Reshaping a nanobody against a RinA family regulator

The starting design was a 125-residue nanobody that sat against a RinA family phage transcriptional regulator from Leuconostoc fallax, mainly through CDR2 and CDR3. All structures and outcomes here were computed, with the effect of each change inferred from predictions rather than measured. Numbering is sequential along each chain, not by an antibody scheme.

Target: MADKIDAVLRDYFTGALDLKIIQRKRELDSVGSTDENVGGGRAQNKHTRPLDDMLIRYESDYELQALFRQRRIMKEWLSSGVCDKETNEILKLHYGKKYTWDKISNELFIGRNTAIRKRNWFKRVLAVQM

Starting nanobody: QVQLQESGGGLVQAGGSLRLSCAASGGTISSRAMGWFRQAPGKEREFVAASFRSGGFTYYADSVRGRFTISRDNAKNTVYLEMNSLKPEDTAVYYCAASRPDNQGLGDPRDVGFWGQGTQVTVSS

Predicted structure:
């Protein structure tokens, strides 16, 4: 759906994507909490370190891995030179600051149809990567 | 001002393969998005494939994805389009395109900075 890419772009440029990652990690940290006080009666000879357990929980969680993939793709395509400076500013203003196309046109001194075409091109490119 | 020269077009039977080349002069391709467009008789020029200036970043029109491969050789200042499993619908003049450095968009012909002269590809049924 077209809204799926718009949602990821909005999450990225508003900072919501990082917050979703933080929140999911916190949820997984809660699930990983075991009742350490009752473990003495169970035959647990497996050496488990808190960091290793945390990484295993994160690596096995589909939702967290999907969020990581989204962030990685956004960073790669935005820092790779594929997204030229003007297009990057269009995306920041449109998704991050929710400017109208008229305001973006005035702010960046470009035609509004040109700004829309550059945003739409980048959306099509990103959709294939996700 | 970069100048682009295509080569490698020709007549091929359906199911066959061709490799197009686009040699650039007067400027390097390493800092540009490079791409291919095509124009069939009576139709508008349409996007085919793009290679962005950073390695590994490519994009294809739906009609050619999986059959065509764009690549570049920055040392030879040349872009390639490998076309496999060709169909009669692929018959067109193929144009090499280069972006301006300030615009990496190649999705619309109006955003292309520089064009080659074109090479004919004809796929017989």
């Amino acid at each position: 759906m077209a809204d799926k890419i718009d949602a990821v772009l909005r999450d990225y440029f508003t900072g919501a994507l990082d917050l979703k990652i933080i929140q999911r990690k916190r949820e997984l940290d809660s699930v990983g909490s075991t009742d350490e006080n009752v473990g003495g009666g169970r035959a647990q000879n497996k050496h488990t370190r808190p960091l290793d357990d945390m990484l295993i929980r994160y690596e096995s969680d589909y939702e967290l891995q999907a969020l990581f993939r989204q962030r990685r793709i956004m960073k790669e395509w935005l820092s790779s030179g594929v997204c030229d400076k003007e297009t990057n500013e269009i995306l920041k203003l449109h998704y991050g600051k929710k400017y109208t196309w008229d305001k973006i046109s005035n702010e960046l001194f470009i035609g509004r149809n040109t700004a829309i075409r550059k945003r739409n091109w980048f959306k099509r490119v990103l959709a294939v990567q996700m | 001002q970069v100048q682009l020269q295509e080569s490698g077009g020709g007549l091929v039977q359906a199911g066959g393969s061709l490799r197009l080349s686009c040699a650039a002069s007067g400027g390097t391709i390493s800092s540009r998005a490079m791409g291919w467009f095509r124009q069939a008789p009576g139709k508008e020029r349409e996007f085919v494939a793009a290679s962005f200036r950073s390695g590994g970043f490519t994009y294809y029109a739906d009609s050619v994805r999986g059959r065509f491969t764009i690549s570049r050789d920055n040392a030879k200042n040349t872009v390639y389009l490998e076309m496999n499993s060709l169909k009669p619908e692929d018959t067109a003049v193929y144009y090499c395109a280069a972006s301006r450095p300030d615009n990496q968009g190649l999705g619309d012909p109006r955003d292309v900075g520089f064009w080659g002269q074109g090479t004919q590809v004809t796929v017989s049924s």

The binder's F47, A50, F52 and Y59 gathered around the target's helical W121. F52 and F57 covered the target's W77 and V82, while Y59 lay along its R124, V125 and V128. The binder's R53 and Q104 hydrogen-bonded to the target's loop, at G81 and D84 respectively. The target's R117 met the binder's D108 and R110 and formed a salt bridge with D111. This design served as the initial running best.

Once Y59I and N103E were adopted, the binder was predicted to bind much more loosely. The mutant could not be placed reliably. Isoleucine may have been too short to span the target helix as tyrosine had, while glutamate added negative charge near the target's D84.

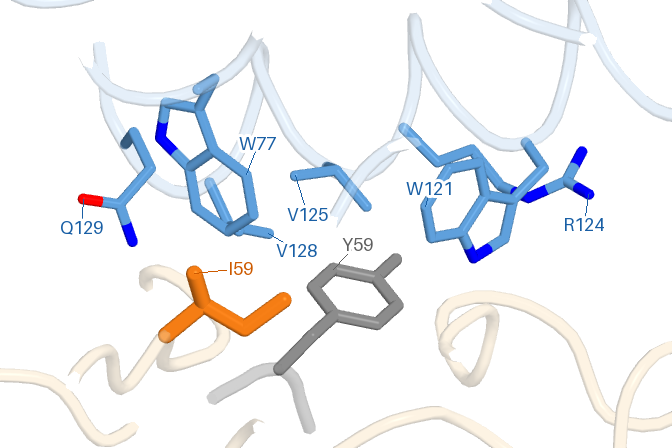
Y59I near the target's W121, R124, V125 and V128, with the old side chain gray, the new one orange and target residues blue. These views use one predicted model apiece and draw its polar contacts as dashes; some don't hold up in repeat predictions, and the text doesn't count them.

Y59W, R110K and D111G likely made a far poorer binder than the running best, with no dependable binding mode. Lysine preserved a positive charge near the target's R117, but glycine removed the acid that had paired with it. Tryptophan may also have been too bulky for the tyrosine's place.

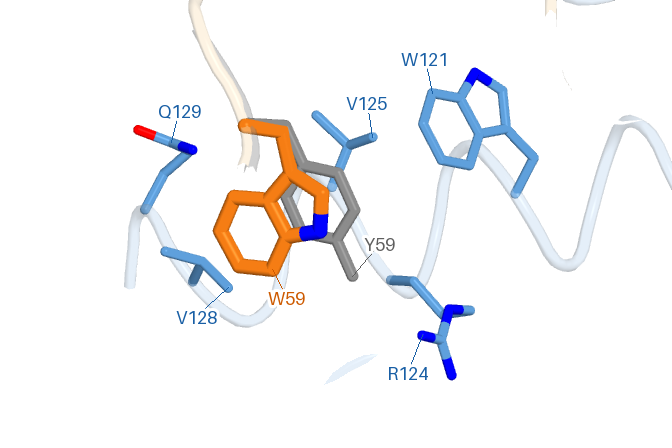
Y59W laid onto the earlier design's pose, beside the target's W121, R124, V125 and V128.

R53W with Q104V likely disfavored complex formation strongly, and the arrangement became uncertain. Tryptophan could hardly be expected to reproduce the arginine's hydrogen bond to the target's G81 backbone. Position 104 had bonded to the target's D84 through its main chain, whose shape a branched valine might have constrained.

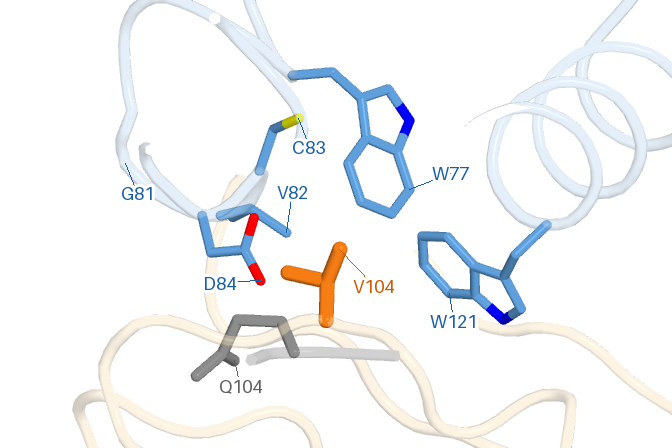
Q104V beside the target's G81, V82, C83 and D84.

With F52L and D111V, the modelled binding was much looser and the docking unreliable. Leucine offered less surface than the ring that had linked the target's W77, V82, W121 and V125, and valine could not pair with its R117. Either loss could have been responsible.

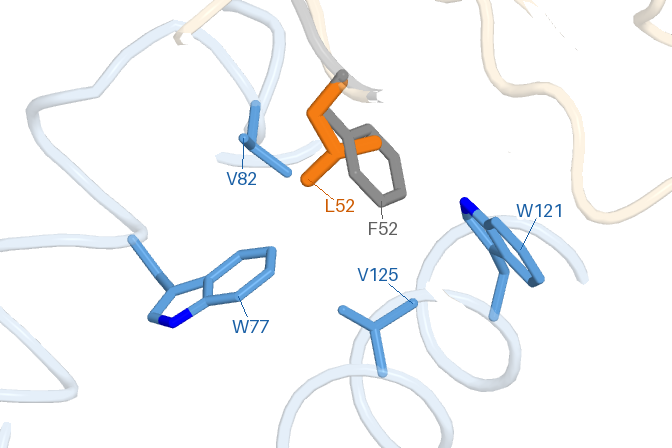
F52L laid onto the earlier design's pose, among the target's W77, V82, W121 and V125.

F57I with Y59W was likely a far poorer binder than the running best, and no convincing complex emerged. One replacement took a flat ring away from the target's E76, W77 and V82, and the other enlarged the ring against its W121 helix. Hydrophobic character alone did not seem sufficient.

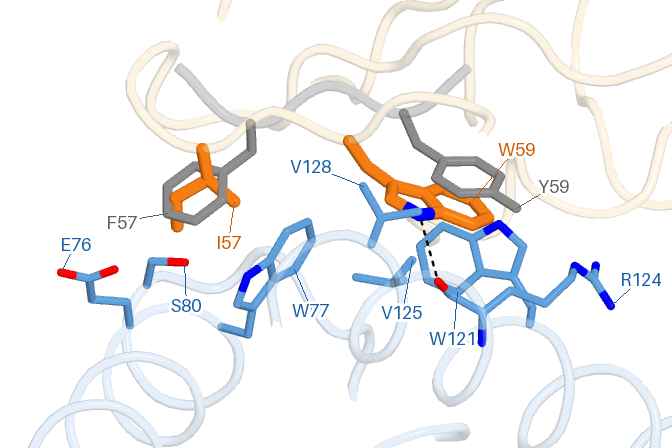
F57I and Y59W with the target's E76, W77, W121, R124, V125 and V128.

S54N, G105F and G107P together likely disfavored complex formation. The original residues had only grazed the target, and the mutant's placement was doubtful, so contacts explained little. Exchanging glycines for a bulky ring and a rigid proline may have restricted CDR3.

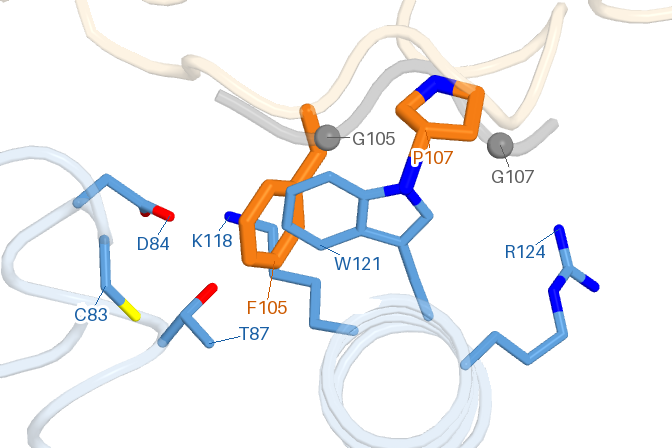
G105F and G107P near the target's D84, K118 and W121.

Once N103S and G105Q were introduced, the binder was predicted to bind more tightly. Position 103 stayed peripheral, but the new glutamine lay against the target's K118 and W121, and the binder's L106 also reached W121. This added coverage plausibly outweighed F52 losing touch with the target's W77. The mutant became the running best.

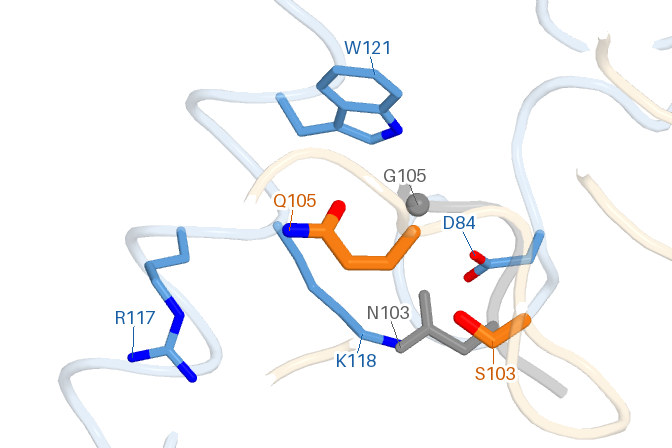
G105Q and N103S near the target's D84, K118 and W121.

S54L with Q104G was likely a better binder than the running best. Residue 104 gave up its contacts with the target's V82 and D84, kept its hydrogen bond to W121 and formed a backbone-to-backbone bond with G81. Glycine probably let the main chains approach closely. L54 rested against the target's S80 and paired with its backbone, F52 regained the target's W77, and Y59 hydrogen-bonded to its R124. The binder's A50 and R53 lost their contacts with the target's W121 and G81, respectively. Both replacements were carried forward.

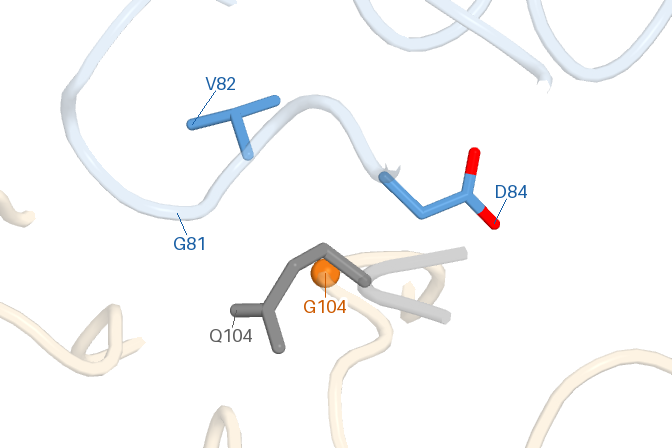
Q104G beside the target's G81, V82 and D84.

L106M with D111S likely disfavored complex formation by a wide margin. Methionine made fuller contact with the target's W121, but serine lost the salt bridge to its R117, and the binder's D108 also left that arginine. The extra hydrophobic contact apparently could not compensate.

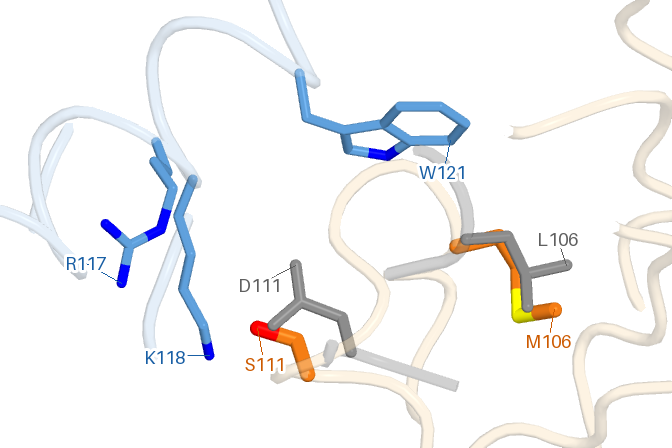
L106M and D111S near the target's R117, K118 and W121.

With Y59F, Q105Y and D108N in place, predicted binding was much looser, and the binder had no well-defined position. Phenylalanine lacked the hydroxyl available for bonding to the target's R124, asparagine removed a negative charge beside its R117, and tyrosine added bulk by its K118 and W121. Their effects could not be separated.

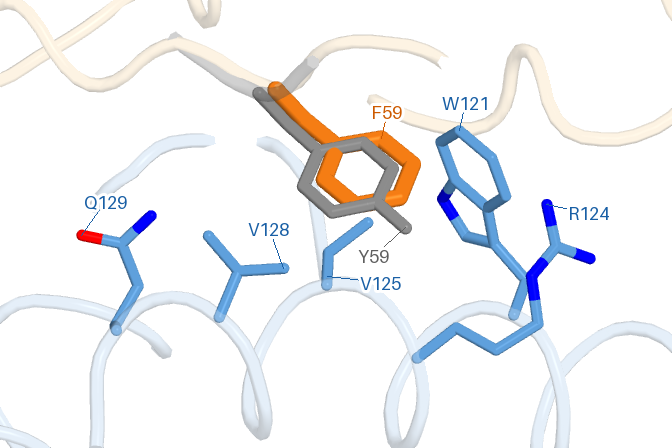
Y59F against the target's W121, R124, V125 and V128.

L106W with D108W was likely a far poorer binder than the running best. No trustworthy geometry was obtained. Large indoles may have crowded CDR3 near the target's W121 and R117, and the arginine was also deprived of a neighboring acid.

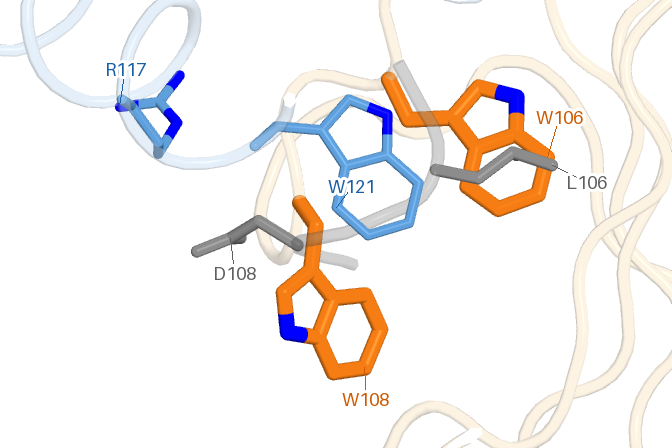
D108W and L106W laid onto the earlier design's pose, by the target's R117 and W121.

F57K with G104Q likely disfavored complex formation severely. Lysine formed a salt bridge with the target's E76 and still touched its W77 and S80. Glutamine leaned against the target's G81 and V82, but the hydrogen bonds of G104 disappeared, as did the backbone bond from L54 to the target's S80. An attractive new charge pair had not rescued the mutant.

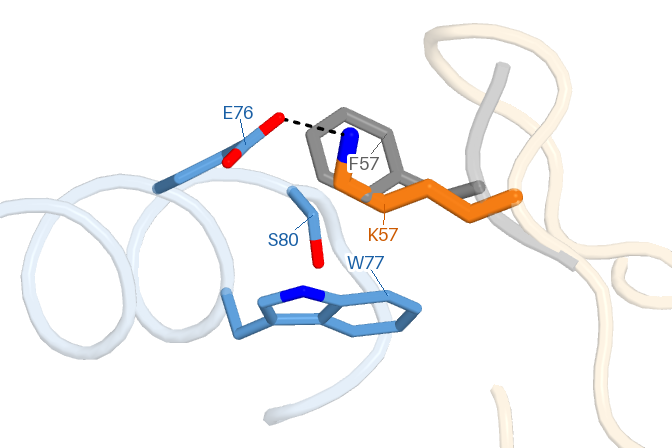
F57K beside the target's E76, W77 and S80.

Once L54S and Y59I were adopted, the binder was expected to bind far more loosely, and its orientation was unresolved. Serine shortened the side chain at the target's S80, while isoleucine removed both the ring along its W121 helix and the hydrogen bond to its R124. Y59I had now accompanied a large predicted loss with different partners, which cast suspicion on it.

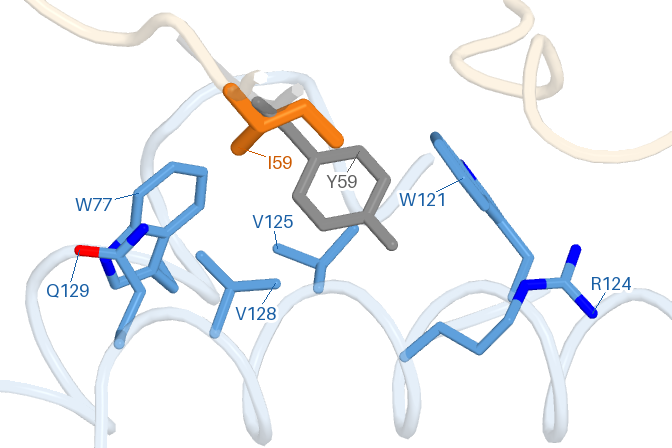
Y59I near the target's W121, R124, V125 and V128.

G104Q with Q105Y was likely a poorer binder than the running best. Tyrosine met the target's K118 and W121 much as glutamine had, and F57 gained contact with its V82. Residue 104, however, traded its bonds to the target's G81 and W121 for one to D84, and L54 again lost its backbone bond to the target's S80. The altered loop pairing seemed the likelier cost.

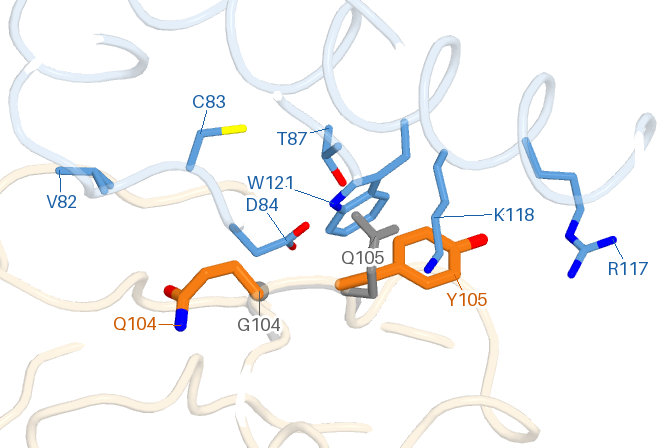
Q105Y and G104Q near the target's V82, D84, K118 and W121.

R32Y, L54S and D108E together likely disfavored complex formation strongly. Position 32 had no lasting target contact before or after. Serine bonded to the target's S79 backbone in place of the S80 contacts, and glutamate, despite keeping the charge, only brushed its R117. F57 reached the target's Q129, but Y59 lost its bond to the target's R124 and the framework's R65 left the target's V128, suggesting a broader shift.

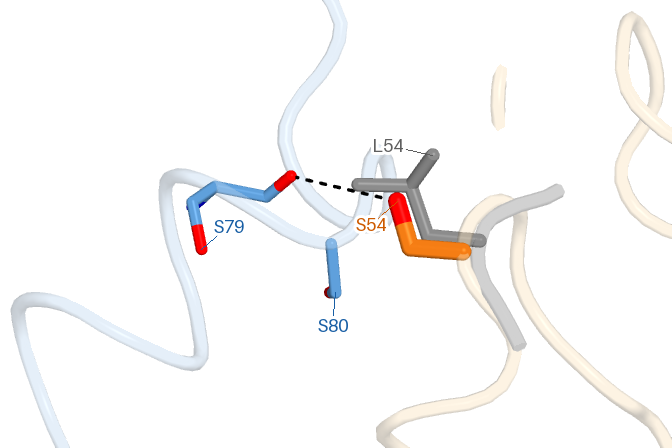
L54S beside the target's S79 and S80.

With L54I and G104L, the binder was predicted to bind more loosely. The new leucine nestled among the target's W77, V82, C83 and F122, and the binder's T58, Q105 and D108 gained polar interactions with the target's Q129, K118 and R117, respectively. Yet the backbone pairings with the target's S80 and G81 were gone, along with F57's contact with S80 and R65's with V128. Close pairing with the loop appeared to matter more than filling the space beside it.

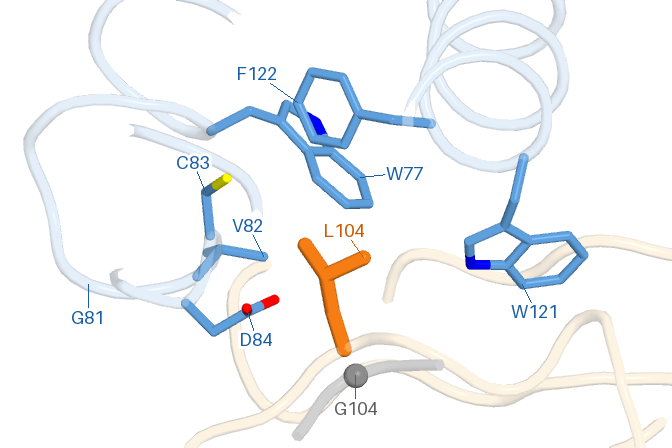
G104L among the target's W77, V82, C83, W121 and F122.

S31D, L54S and D102G likely made a better binder than the running best. Serine retained the contact and backbone pairing with the target's S80 and added hydrogen bonds to the backbone of S79 and S80, as suits a small hydroxyl side chain. Position 31 stayed off the interface, and D102G removed an acid near the target's D84, perhaps easing repulsion. Since L54S had also appeared in losing mutants, it could not take sole credit. All three replacements entered the running best.

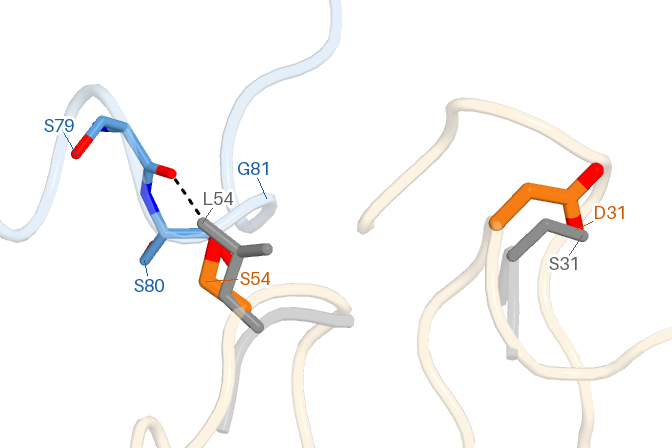
L54S and S31D, shown with the target's S79, S80 and G81.

G102D, S103N and G104Q together likely disfavored complex formation strongly. Positions 102 and 103 remained marginal. Glutamine still hydrogen-bonded to the target's G81, but no longer backbone to backbone. S54 lost its bond to the target's S79 and its main-chain pairing with S80, and F52 left the target's G81, although Q105 gained contact with its W121. Restoring glutamine at 104 had again coincided with loosening of CDR2 from the loop.

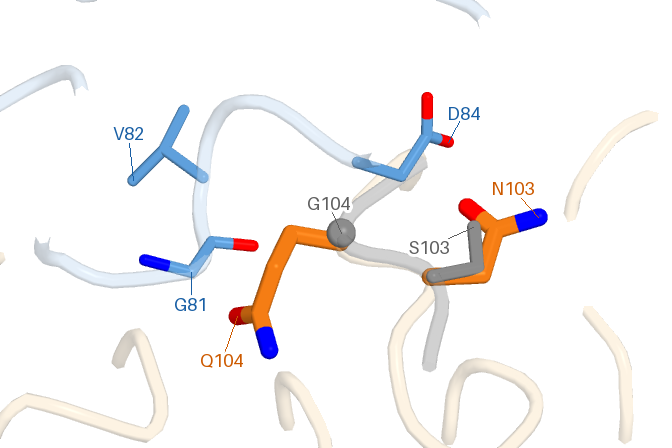
G104Q and S103N beside the target's G81, V82 and D84.

The best design overall carried S31D, D102G, N103S, Q104G and G105Q, with position 54 back at its original serine. It was predicted to bind far better than the start, through a confidently modelled interface.

Final nanobody: QVQLQESGGGLVQAGGSLRLSCAASGGTISDRAMGWFRQAPGKEREFVAASFRSGGFTYYADSVRGRFTISRDNAKNTVYLEMNSLKPEDTAVYYCAASRPGSGQLGDPRDVGFWGQGTQVTVSS

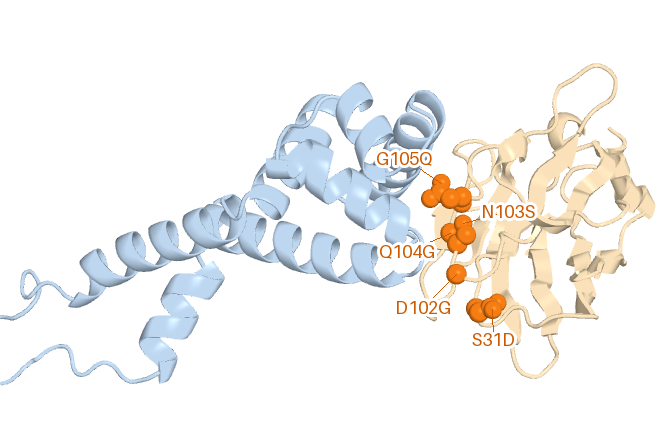
The whole final complex, with the target pale blue, the binder pale orange and side chains that differ from the start as orange spheres.

Because replacements always came in groups, the preferences at single positions remained inferences. The predictions favored an aromatic core, with the binder's F47, F52, F57 and Y59 covering the target's W77, W121 and adjacent helical surface. Every mutant that altered the ring at 52, 57 or 59 fared much worse. They also favored close backbone pairing with the target's S80 and G81, supplied by glycine at binder position 104 and by serine or leucine at 54, with serine adding hydrogen bonds. Glutamine at 105 suited the target's K118 and T87, and aspartates at 108 and 111 suited its R117. What the predictions discouraged was putting a side chain back at 104, crowding 106 to 108 with bulky or rigid residues, replacing those aspartates, or gaining new contacts at the expense of the backbone pairing.